Scientist: The target is desulfoferrodoxin, a bacterial iron protein that reduces superoxide. The site is a stretch of beta strands and neighbouring loops, faced by a 75-residue minibinder.

Target sequence: MRKFYLCKKCGNVVSLLVNGQGTLSCCGEPMEELTANTVDAAVEKHVPSYDVRDNKIVVKVGEVMHPMDEDHYINFVALEYDDTIDIHNFKPGDDPFWIFDYQEGATIYAYCNKHGLWKVDIN

Starting binder: HFRLLFEGFPNGDEFIDLLVEFHDEMQRTRDKEKRREIVRKFIRLLKDYSDNSDDSEEFKRFERQQIRKLEAKLA

Computed backbone of the complex, before any changes:
Amino acid sequence: MRKFYLCKKCGNVVSLLVNGQGTLSCCGEPMEELTANTVDAAVEKHVPSYDVRDNKIVVKVGEVMHPMDEDHYINFVALEYDDTIDIHNFKPGDDPFWIFDYQEGATIYAYCNKHGLWKVDIN
Amino acid sequence: HFRLLFEGFPNGDEFIDLLVEFHDEMQRTRDKEKRREIVRKFIRLLKDYSDNSDDSEEFKRFERQQIRKLEAKLA
């Protein structure tokens, strides 16, 4: 399972390609490991909503569409399966909507720059 | 502000099905010129659907944004 880390000072979000067991630091302090689905915020706007159509996964964030403002938006969605992660980055003003290839047992992540990391597993 | 895309808007579902088909055709082709042809094909199909649909104005704004994204691929 891929881990994501945040710098609260600059907003950098990173994930390690290879985990060498070191401490990640940014802006002079250790980075915070993001834990999905733990922030006290609107679940209906943050947990990714999805629909499987043919061999695709149609993703929207969330069941109620999240704002996509310059200072508050869904920065990315990702699909993680087996040893692969497929990431799509959004810009402010985009709809938080994306289509992935279907992968059995995958996990969808969404990252909000104010309310953290969120996920849902594909059934 | 957009509302839920997946609340069972019958016309909106057809637009999403076209986007799914677009994505599927694009993944099958690596040839740059064939990919541009697919983009042009689906811009036409998506515009034709959107122009003739009874979709809500909220959903039509989403449709227009998606069409603009495809148009940007030809730039």
């Amino acid at each position: 399972m891929r881990k994501f880390y945040l710098c609260k000072k600059c907003g950098n979000v990173v994930s390690l390609l290879v985990n060498g067991q070191g401490t990640l630091s940014c802006c002079g302090e250790p980075m915070e490991e993001l834990t999905a689905n733990t922030v006290d915020a609107a679940v209906e706007k943050h947990v990714p909503s999805y629909d499987v159509r043919d061999n695709k996964i149609v993703v929207k964030v969330g069941e109620v569409m999240h704002p996509m403002d310059e200072d508050h938006y869904i920065n990315f969605v990702a699909l993680e399966y087996d040893d692969t992660i497929d990431i799509h980055n959004f810009k402010p003003g985009d709809d938080p909507f994306w289509i992935f290839d279907y992968q059995e047992g995958a996990t969808i992540y969404a990252y909000c720059n104010k309310h953290g990391l969120w996920k849902v597993d594909i059934n | 502000h957009f509302r839920l895309l997946f609340e069972g808007f019958p016309n909106g579902d057809e637009f999403i099905d076209l986007l799914v088909e677009f994505h599927d055709e694009m993944q099958r082709t690596r040839d740059k010129e064939k990919r541009r042809e697919i983009v042009r094909k689906f811009i036409r199909l998506l515009k034709d659907y959107s122009d003739n649909s009874d979709d809500s104005e909220e959903f039509k704004r989403f449709e227009r944004q998606q069409i603009r994204k495809l148009e940007a691929k030809l730039a």

Colleague: The target's Val58 and Phe97 form a hydrophobic patch, bordered by charged residues such as Arg53, Lys56, Lys60 and Asp95. The binder covers it with its opening loop and helices 1 and 3. However plausible, all structures and binding effects here are computed, not measured.

Scientist: Taking the best design so far as the parent sequence each time, what happens with F6Y, I16M, D17G and Q27I?

Colleague: The binder's loop residue Phe6 rests against target Lys60. On helix 1, Ile16 touches target Arg53, Val58 and Phe97, Asp17 forms a salt bridge with Arg53, and Gln27 hydrogen-bonds to Lys56. Predicted affinity is much lower, and no reliable pose emerges. Glycine may weaken the helix as well as remove the salt bridge, but the effects cannot be separated.

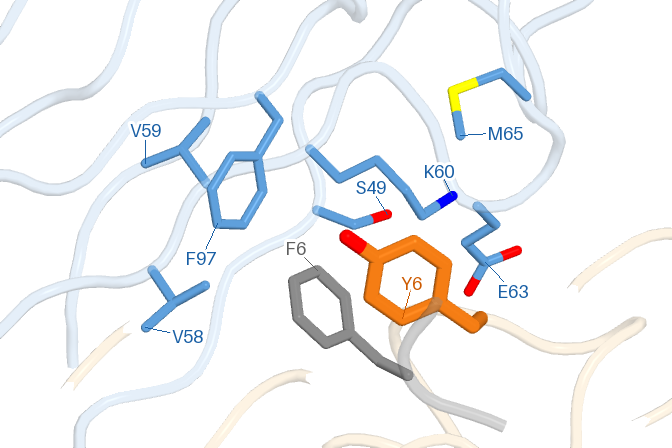
F6Y near target Lys60 and Phe97, with the old side chain gray, the new one orange and target residues blue. Here and below, any dashes link polar atoms that lie close in one sampled model; some don't hold up in repeat predictions, and the text doesn't count them.

Scientist: What about L4I, V20I, H23F and R30K?

Colleague: Leu4 grazes target Lys60 and Glu63, Val20 meets target Arg53 and Lys56, and Arg30 has no stable partner. His23 hydrogen-bonds to target Lys56 and touches Ile99. This design has lower predicted affinity. Ile20 adds target Val58 and Phe23 lies against target Trp98 and Ile99, which perhaps fails to repay the lost hydrogen bond.

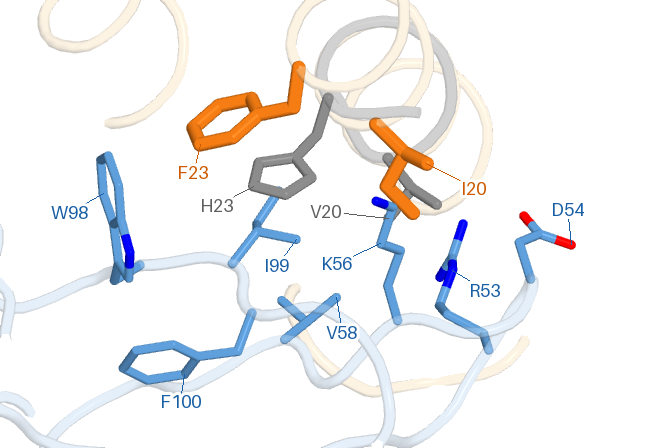
V20I and H23F near target Lys56, Val58, Trp98 and Ile99.

Scientist: And L5M, F6Y, V20D and H23M?

Colleague: Leu5 lies against target Lys60 and Phe97, Phe6 shares that lysine, and Val20 and His23 both touch target Lys56. Predicted affinity comes out far lower, with no dependable placement. One possible cost is partly burying a charge where valine sat.

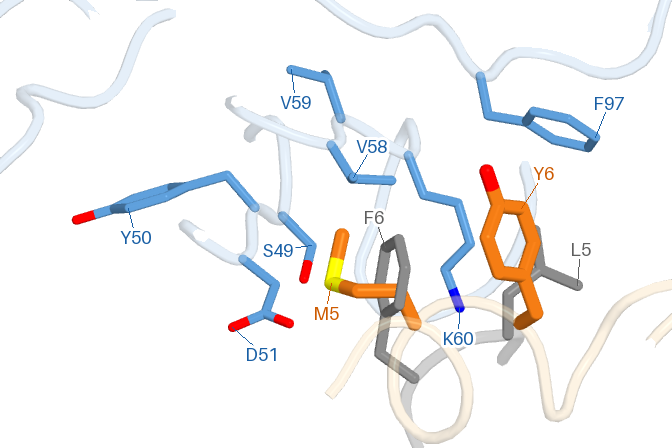
L5M and F6Y near target Val58, Lys60 and Phe97.

Scientist: What do F2H and I16V do?

Colleague: Phe2 has no lasting target contact, while Ile16 spans target Arg53, Val58 and Phe97. Predicted affinity is about the same, so the parent sequence stays. His2 reaches target Asp51 and Arg53, and the shorter Val16 loses Phe97. These effects may cancel, or both may be small.

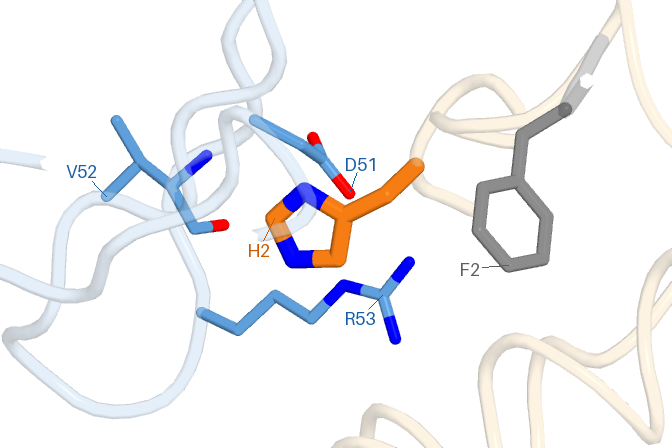
F2H near target Asp51 and Arg53, with the old binder overlaid on the new pose.

Scientist: How about L5D with Q66I?

Colleague: Leu5 and helix 3's Gln66 both touch target Phe97, and Leu5 also meets Lys60. The pair gives much lower predicted affinity and no trustworthy pose. Despite the nearby lysine, aspartate probably suits an aromatic neighbour poorly.

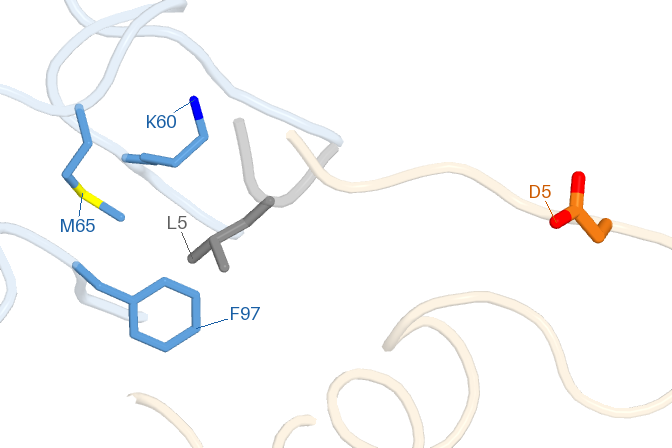
L5D overlaid on the earlier pose, near target Lys60, Met65 and Phe97.

Scientist: And F2H with H23S?

Colleague: Phe2 lacks a steady partner, and His23 contacts target Lys56 and Ile99. Predicted affinity is higher, and this becomes the parent sequence. His2 only brushes target Asp51, while Ser23 keeps the hydrogen bond to Lys56. A smaller polar group may fit that lysine more comfortably, though serine is not tested alone.

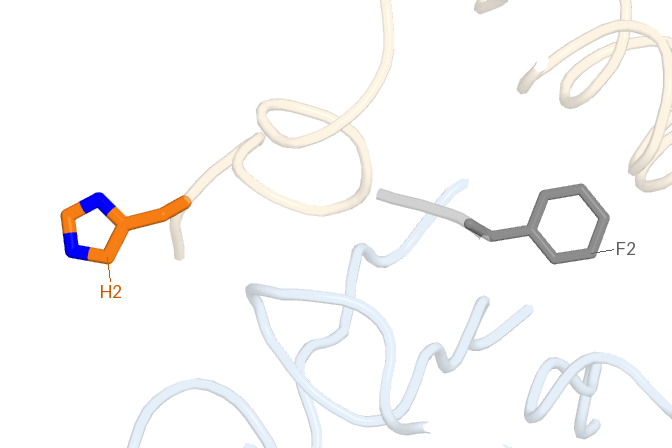
F2H, with the old binder overlaid on the new pose and no target residue near enough to draw.

Scientist: What follows from R3W, L5I, L19F and F62E?

Colleague: Arg3 grazes target Asp51 and Arg53. Leu5 now nestles among target Ser49, Tyr50, Asp51, Val58 and Lys60. Leu19 and Phe62 touch target Phe97, with Phe62 also meeting Asp95. The result is lower predicted affinity and a shifted pose. Trp3 rests on Asp51 and Phe19 keeps Phe97, but Ile5 hardly reaches the target and Glu62 disengages. Lost packing at binder positions 5 and 62 is a likely cause.

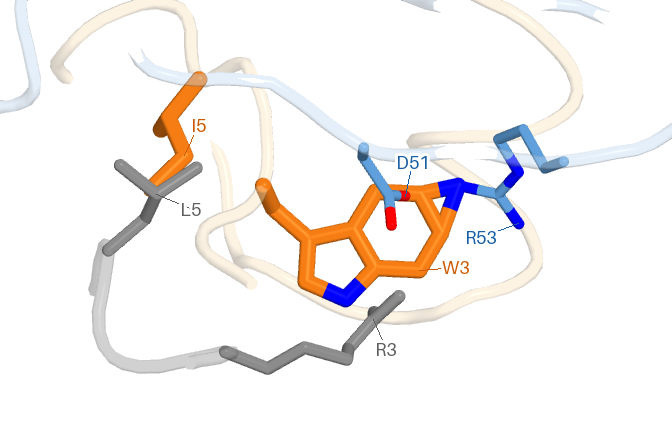
L5I and R3W near target Asp51 and Arg53, with the old binder overlaid on the new pose.

Scientist: What about D17Q, Q27K, R61H and Q65T?

Colleague: Asp17 pairs with target Arg53, and Arg61 with target Asp95. Gln27 hydrogen-bonds to target Lys56 and Asp101, and Gln65 to the backbone of target Gly93. Predicted affinity hardly moves, and nothing is kept. His61 loses contact, but Gln17 bonds to target Arg53 and Asp54, Lys27 pairs with Asp101, and Thr65 touches Asp95. It looks like an even trade of polar contacts.

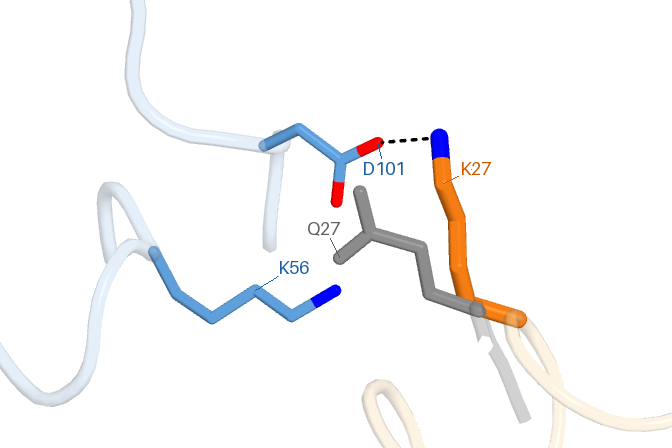
Q27K beside target Lys56 and Asp101.

Scientist: And H1Y, R3E, Q27W and F62N?

Colleague: His1 and Arg3 skim target Asp51, Gln27 bonds to target Lys56 and Asp101, and Phe62 covers target Asp95 and Phe97. Predicted affinity is far lower, leaving the pose uncertain. Losing the phenylalanine ring could be responsible, as could a bulky tryptophan between charged residues.

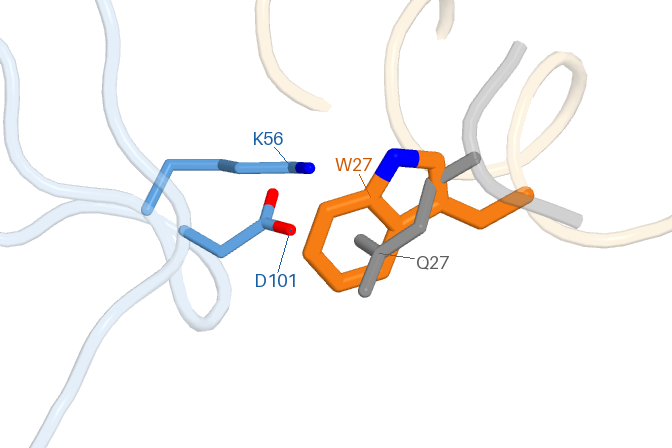
Q27W overlaid on the earlier pose, beside target Lys56 and Asp101.

Scientist: How do R3K and F9Y fare?

Colleague: In the opening loop, Arg3 lightly touches target Asp51 and Arg53, and Phe9 leans on target Met65. Predicted affinity is essentially unchanged, so neither is retained. Neither new side chain holds a target contact, suggesting that the old contacts contribute little.

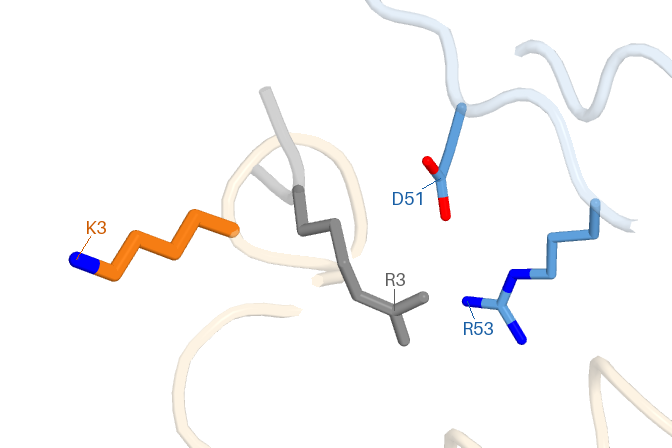
R3K near target Asp51 and Arg53.

Scientist: What of I16L, D17L, R61H and F62Y?

Colleague: Ile16 and Phe62 flank target Phe97, while Asp17 and Arg61 form salt bridges to target Arg53 and Asp95. Much lower predicted affinity results, without a credible pose. Removing both charges while reshaping two packing residues may be too disruptive.

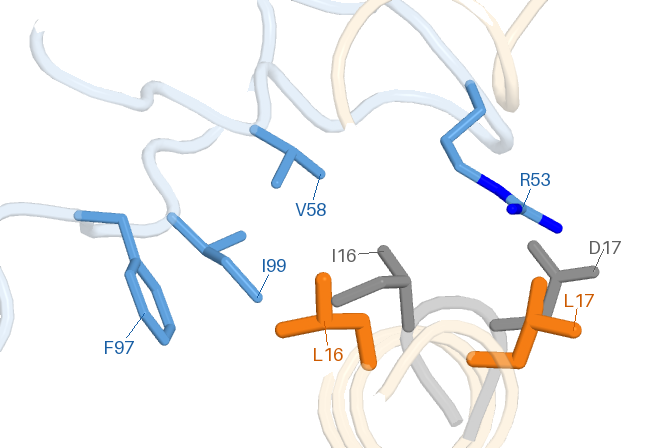
I16L and D17L near target Arg53, Val58 and Phe97.

Scientist: And R3G, L19W, R61E and Q66Y?

Colleague: Arg3 skims target Asp51 and Arg53, Leu19 and Gln66 touch target Phe97, and Arg61 pairs with target Asp95. Here predicted affinity is far lower. Trp19 keeps Phe97, but the other three hold no contact, the pose moves, and binder Asp13 loses its bonds to Arg53. Tryptophan may crowd the patch, and Glu61 may repel Asp95.

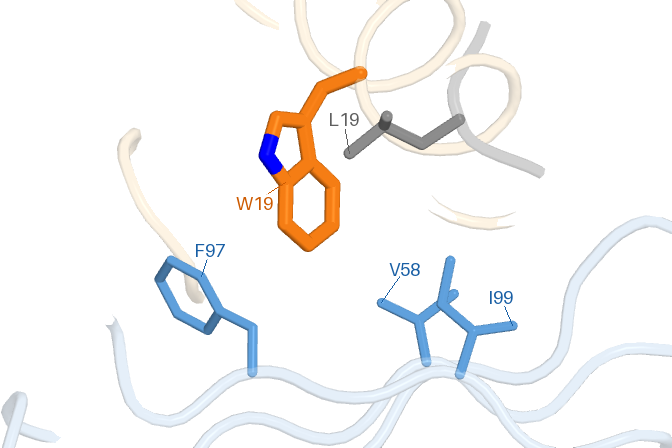
L19W near target Val58, Phe97 and Ile99.

Scientist: What happens with D24A and F62W?

Colleague: Asp24 only brushes target Lys56, whereas Phe62 sits against target Asp95 and Phe97. Predicted affinity is much lower, with no reliable placement. The larger ring may not fit, though the alanine could also contribute.

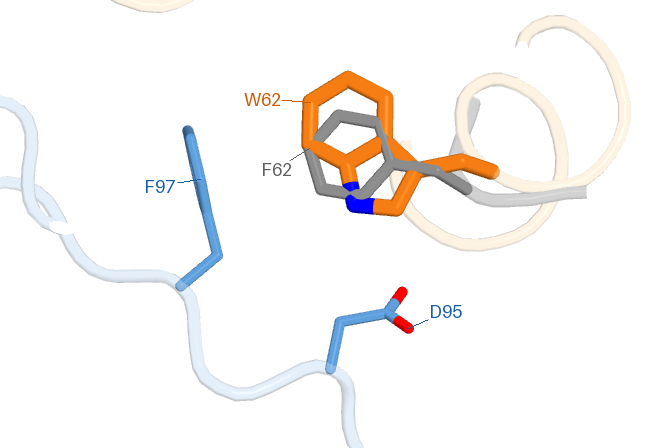
F62W beside target Asp95 and Phe97.

Scientist: How about L4F, F9I, D17H and L19Y?

Colleague: Leu4 has no steady partner, and Phe9, Asp17 and Leu19 meet target Met65, Arg53 and Phe97, respectively. This combination has far lower predicted affinity and an unresolved pose. A bulkier, more polar residue on Phe97 is one plausible cause.

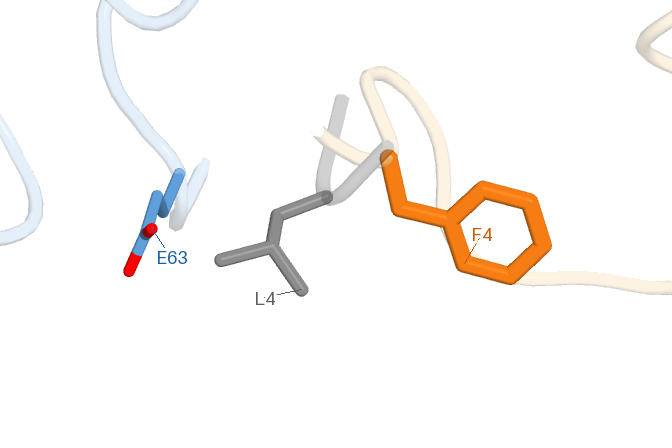
L4F near target Glu63.

Scientist: And F6Y with Q65S?

Colleague: Phe6 touches target Lys60 and Phe97, and Gln65 bonds to target Gly93. Predicted affinity stays about level, and the parent sequence stands. Tyr6 moves to target Asp51, while Ser65 and Gln66 hydrogen-bond to target Asp95. So F6Y alone probably does not explain the earlier losses.

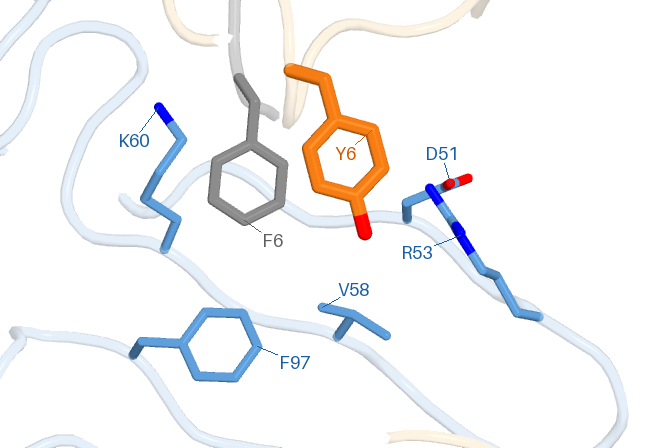
F6Y near target Asp51, Lys60 and Phe97.

Scientist: What do F9Y, I16V, Q27D and K69L give?

Colleague: Phe9 touches target Met65, Ile16 covers the hydrophobic patch, Gln27 bonds to target Lys56 and Asp101, and Lys69 grazes target Asp94. There is little change in predicted affinity, so none carries forward. Val16 keeps the packing, while Tyr9 and Leu69 lose contact. Asp27 forms a salt bridge to Lys56, perhaps offset by repulsion from Asp101.

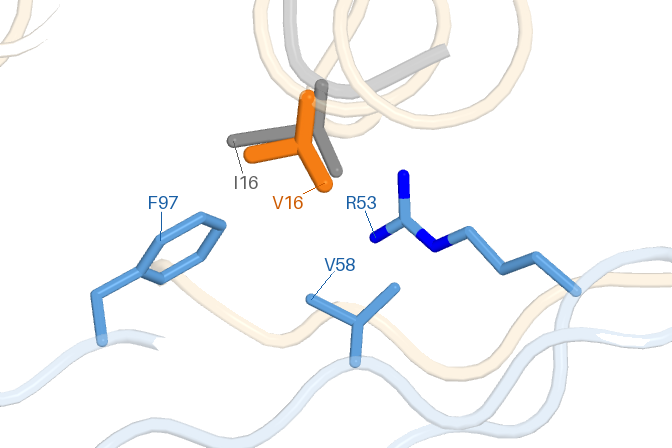
I16V near target Arg53, Val58 and Phe97.

Scientist: And I16V, D24T, Q27D and Q65N?

Colleague: Ile16 meets target Arg53, Val58 and Phe97, Asp24 skims target Lys56, Gln27 bonds to that lysine and Asp101, and Gln65 to target Gly93. Predicted affinity comes out higher, and all four join the parent sequence. Val16 keeps Arg53 and Val58, Thr24 grazes target Asp54 and Lys56, and Asp27 pairs with Lys56, still near Asp101. Asn65 and Gln66 bond to target Asp95. Similar contacts appear in designs with no gain, so they do not fully explain this one.

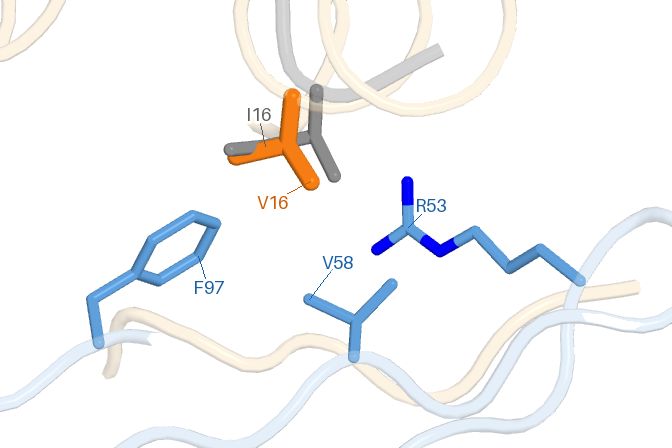
I16V beside target Arg53, Val58 and Phe97.

Scientist: What about R3V, D27S, S53I and K69E?

Colleague: Arg3 and Lys69 make only glancing contacts, Asp27 pairs with target Lys56, and the binder's loop residue Ser53 has no target partner. Predicted affinity is about the same, and the parent sequence remains. Val3 and Ile53 hold no contact, and Glu69 sits near the like-charged target Asp94. Ser27 hydrogen-bonds to Lys56, suggesting that a neutral polar group can serve there.

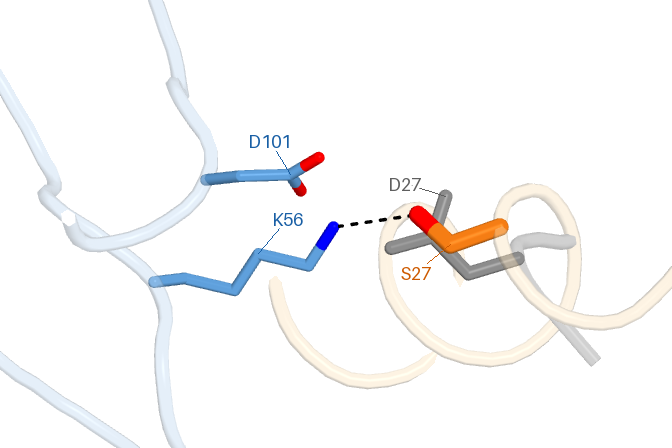
D27S beside target Lys56 and Asp101.

Scientist: And R3K, D17S, S53V and E63M?

Colleague: Arg3 brushes target Asp51 and Arg53, Asp17 pairs with that arginine, and binder Ser53 and Glu63 have no stable target contact. This design has higher predicted affinity and becomes the parent sequence. Lys3 hydrogen-bonds to target Ser49 and makes a backbone hydrogen bond to Asp51, while Ser17 bonds to Arg53. Binder Glu7 no longer sits near target Glu63, although binder Asp13 now approaches the like-charged Asp51. A better-seated loop may help, but R3K with F9Y gave no gain, so no single substitution earns the credit.

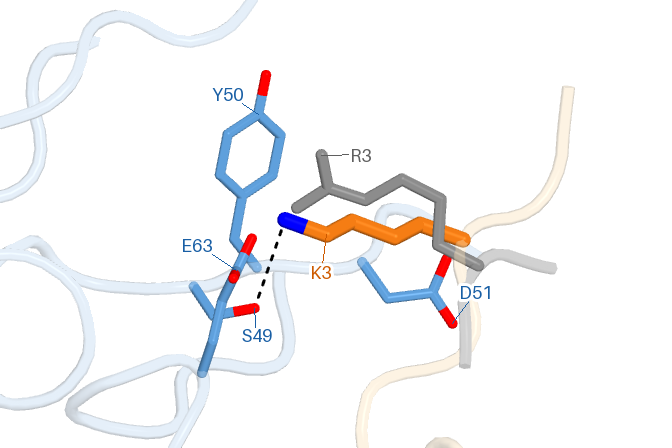
R3K near target Ser49, Tyr50, Asp51 and Glu63.

Scientist: Which design is best overall?

Colleague: That one, with a confidently modelled interface and much higher predicted affinity than the start. It carries F2H, R3K, I16V, D17S, H23S, D24T, Q27D, S53V, E63M and Q65N.

Final binder: HHKLLFEGFPNGDEFVSLLVEFSTEMDRTRDKEKRREIVRKFIRLLKDYSDNVDDSEEFKRFMRNQIRKLEAKLA

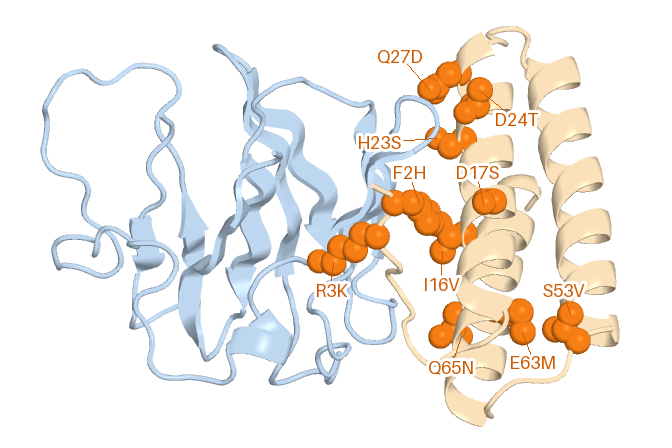
The final complex, with the target pale blue, the binder pale orange and side chains that differ from the start as orange spheres.

Scientist: What does this target want from a binder?

Colleague: The predictions favor closely fitted hydrophobic cover for target Val58 and Phe97: binder Leu5, an aromatic ring at 6, valine or isoleucine at 16, Leu19 and Phe62, with Val20 alongside. Around that, they favor polar partners. Binder His2 and Lys3 engage target Asp51 and Ser49, and Asp13 and Ser17 hold target Arg53. Ser23 and a polar residue at 27 meet target Lys56, while Asn65 and Gln66 bond to target Asp95.

They disfavor acidic residues at binder positions 5, 20 and 62, aromatic rings at 19, and replacing Leu5 or Phe62 even with similar side chains. Those substitutions always came with others, so these are patterns rather than isolated effects. The polar rim accepts more variety, and the designs with higher predicted affinity adjust it while leaving the hydrophobic centre nearly intact.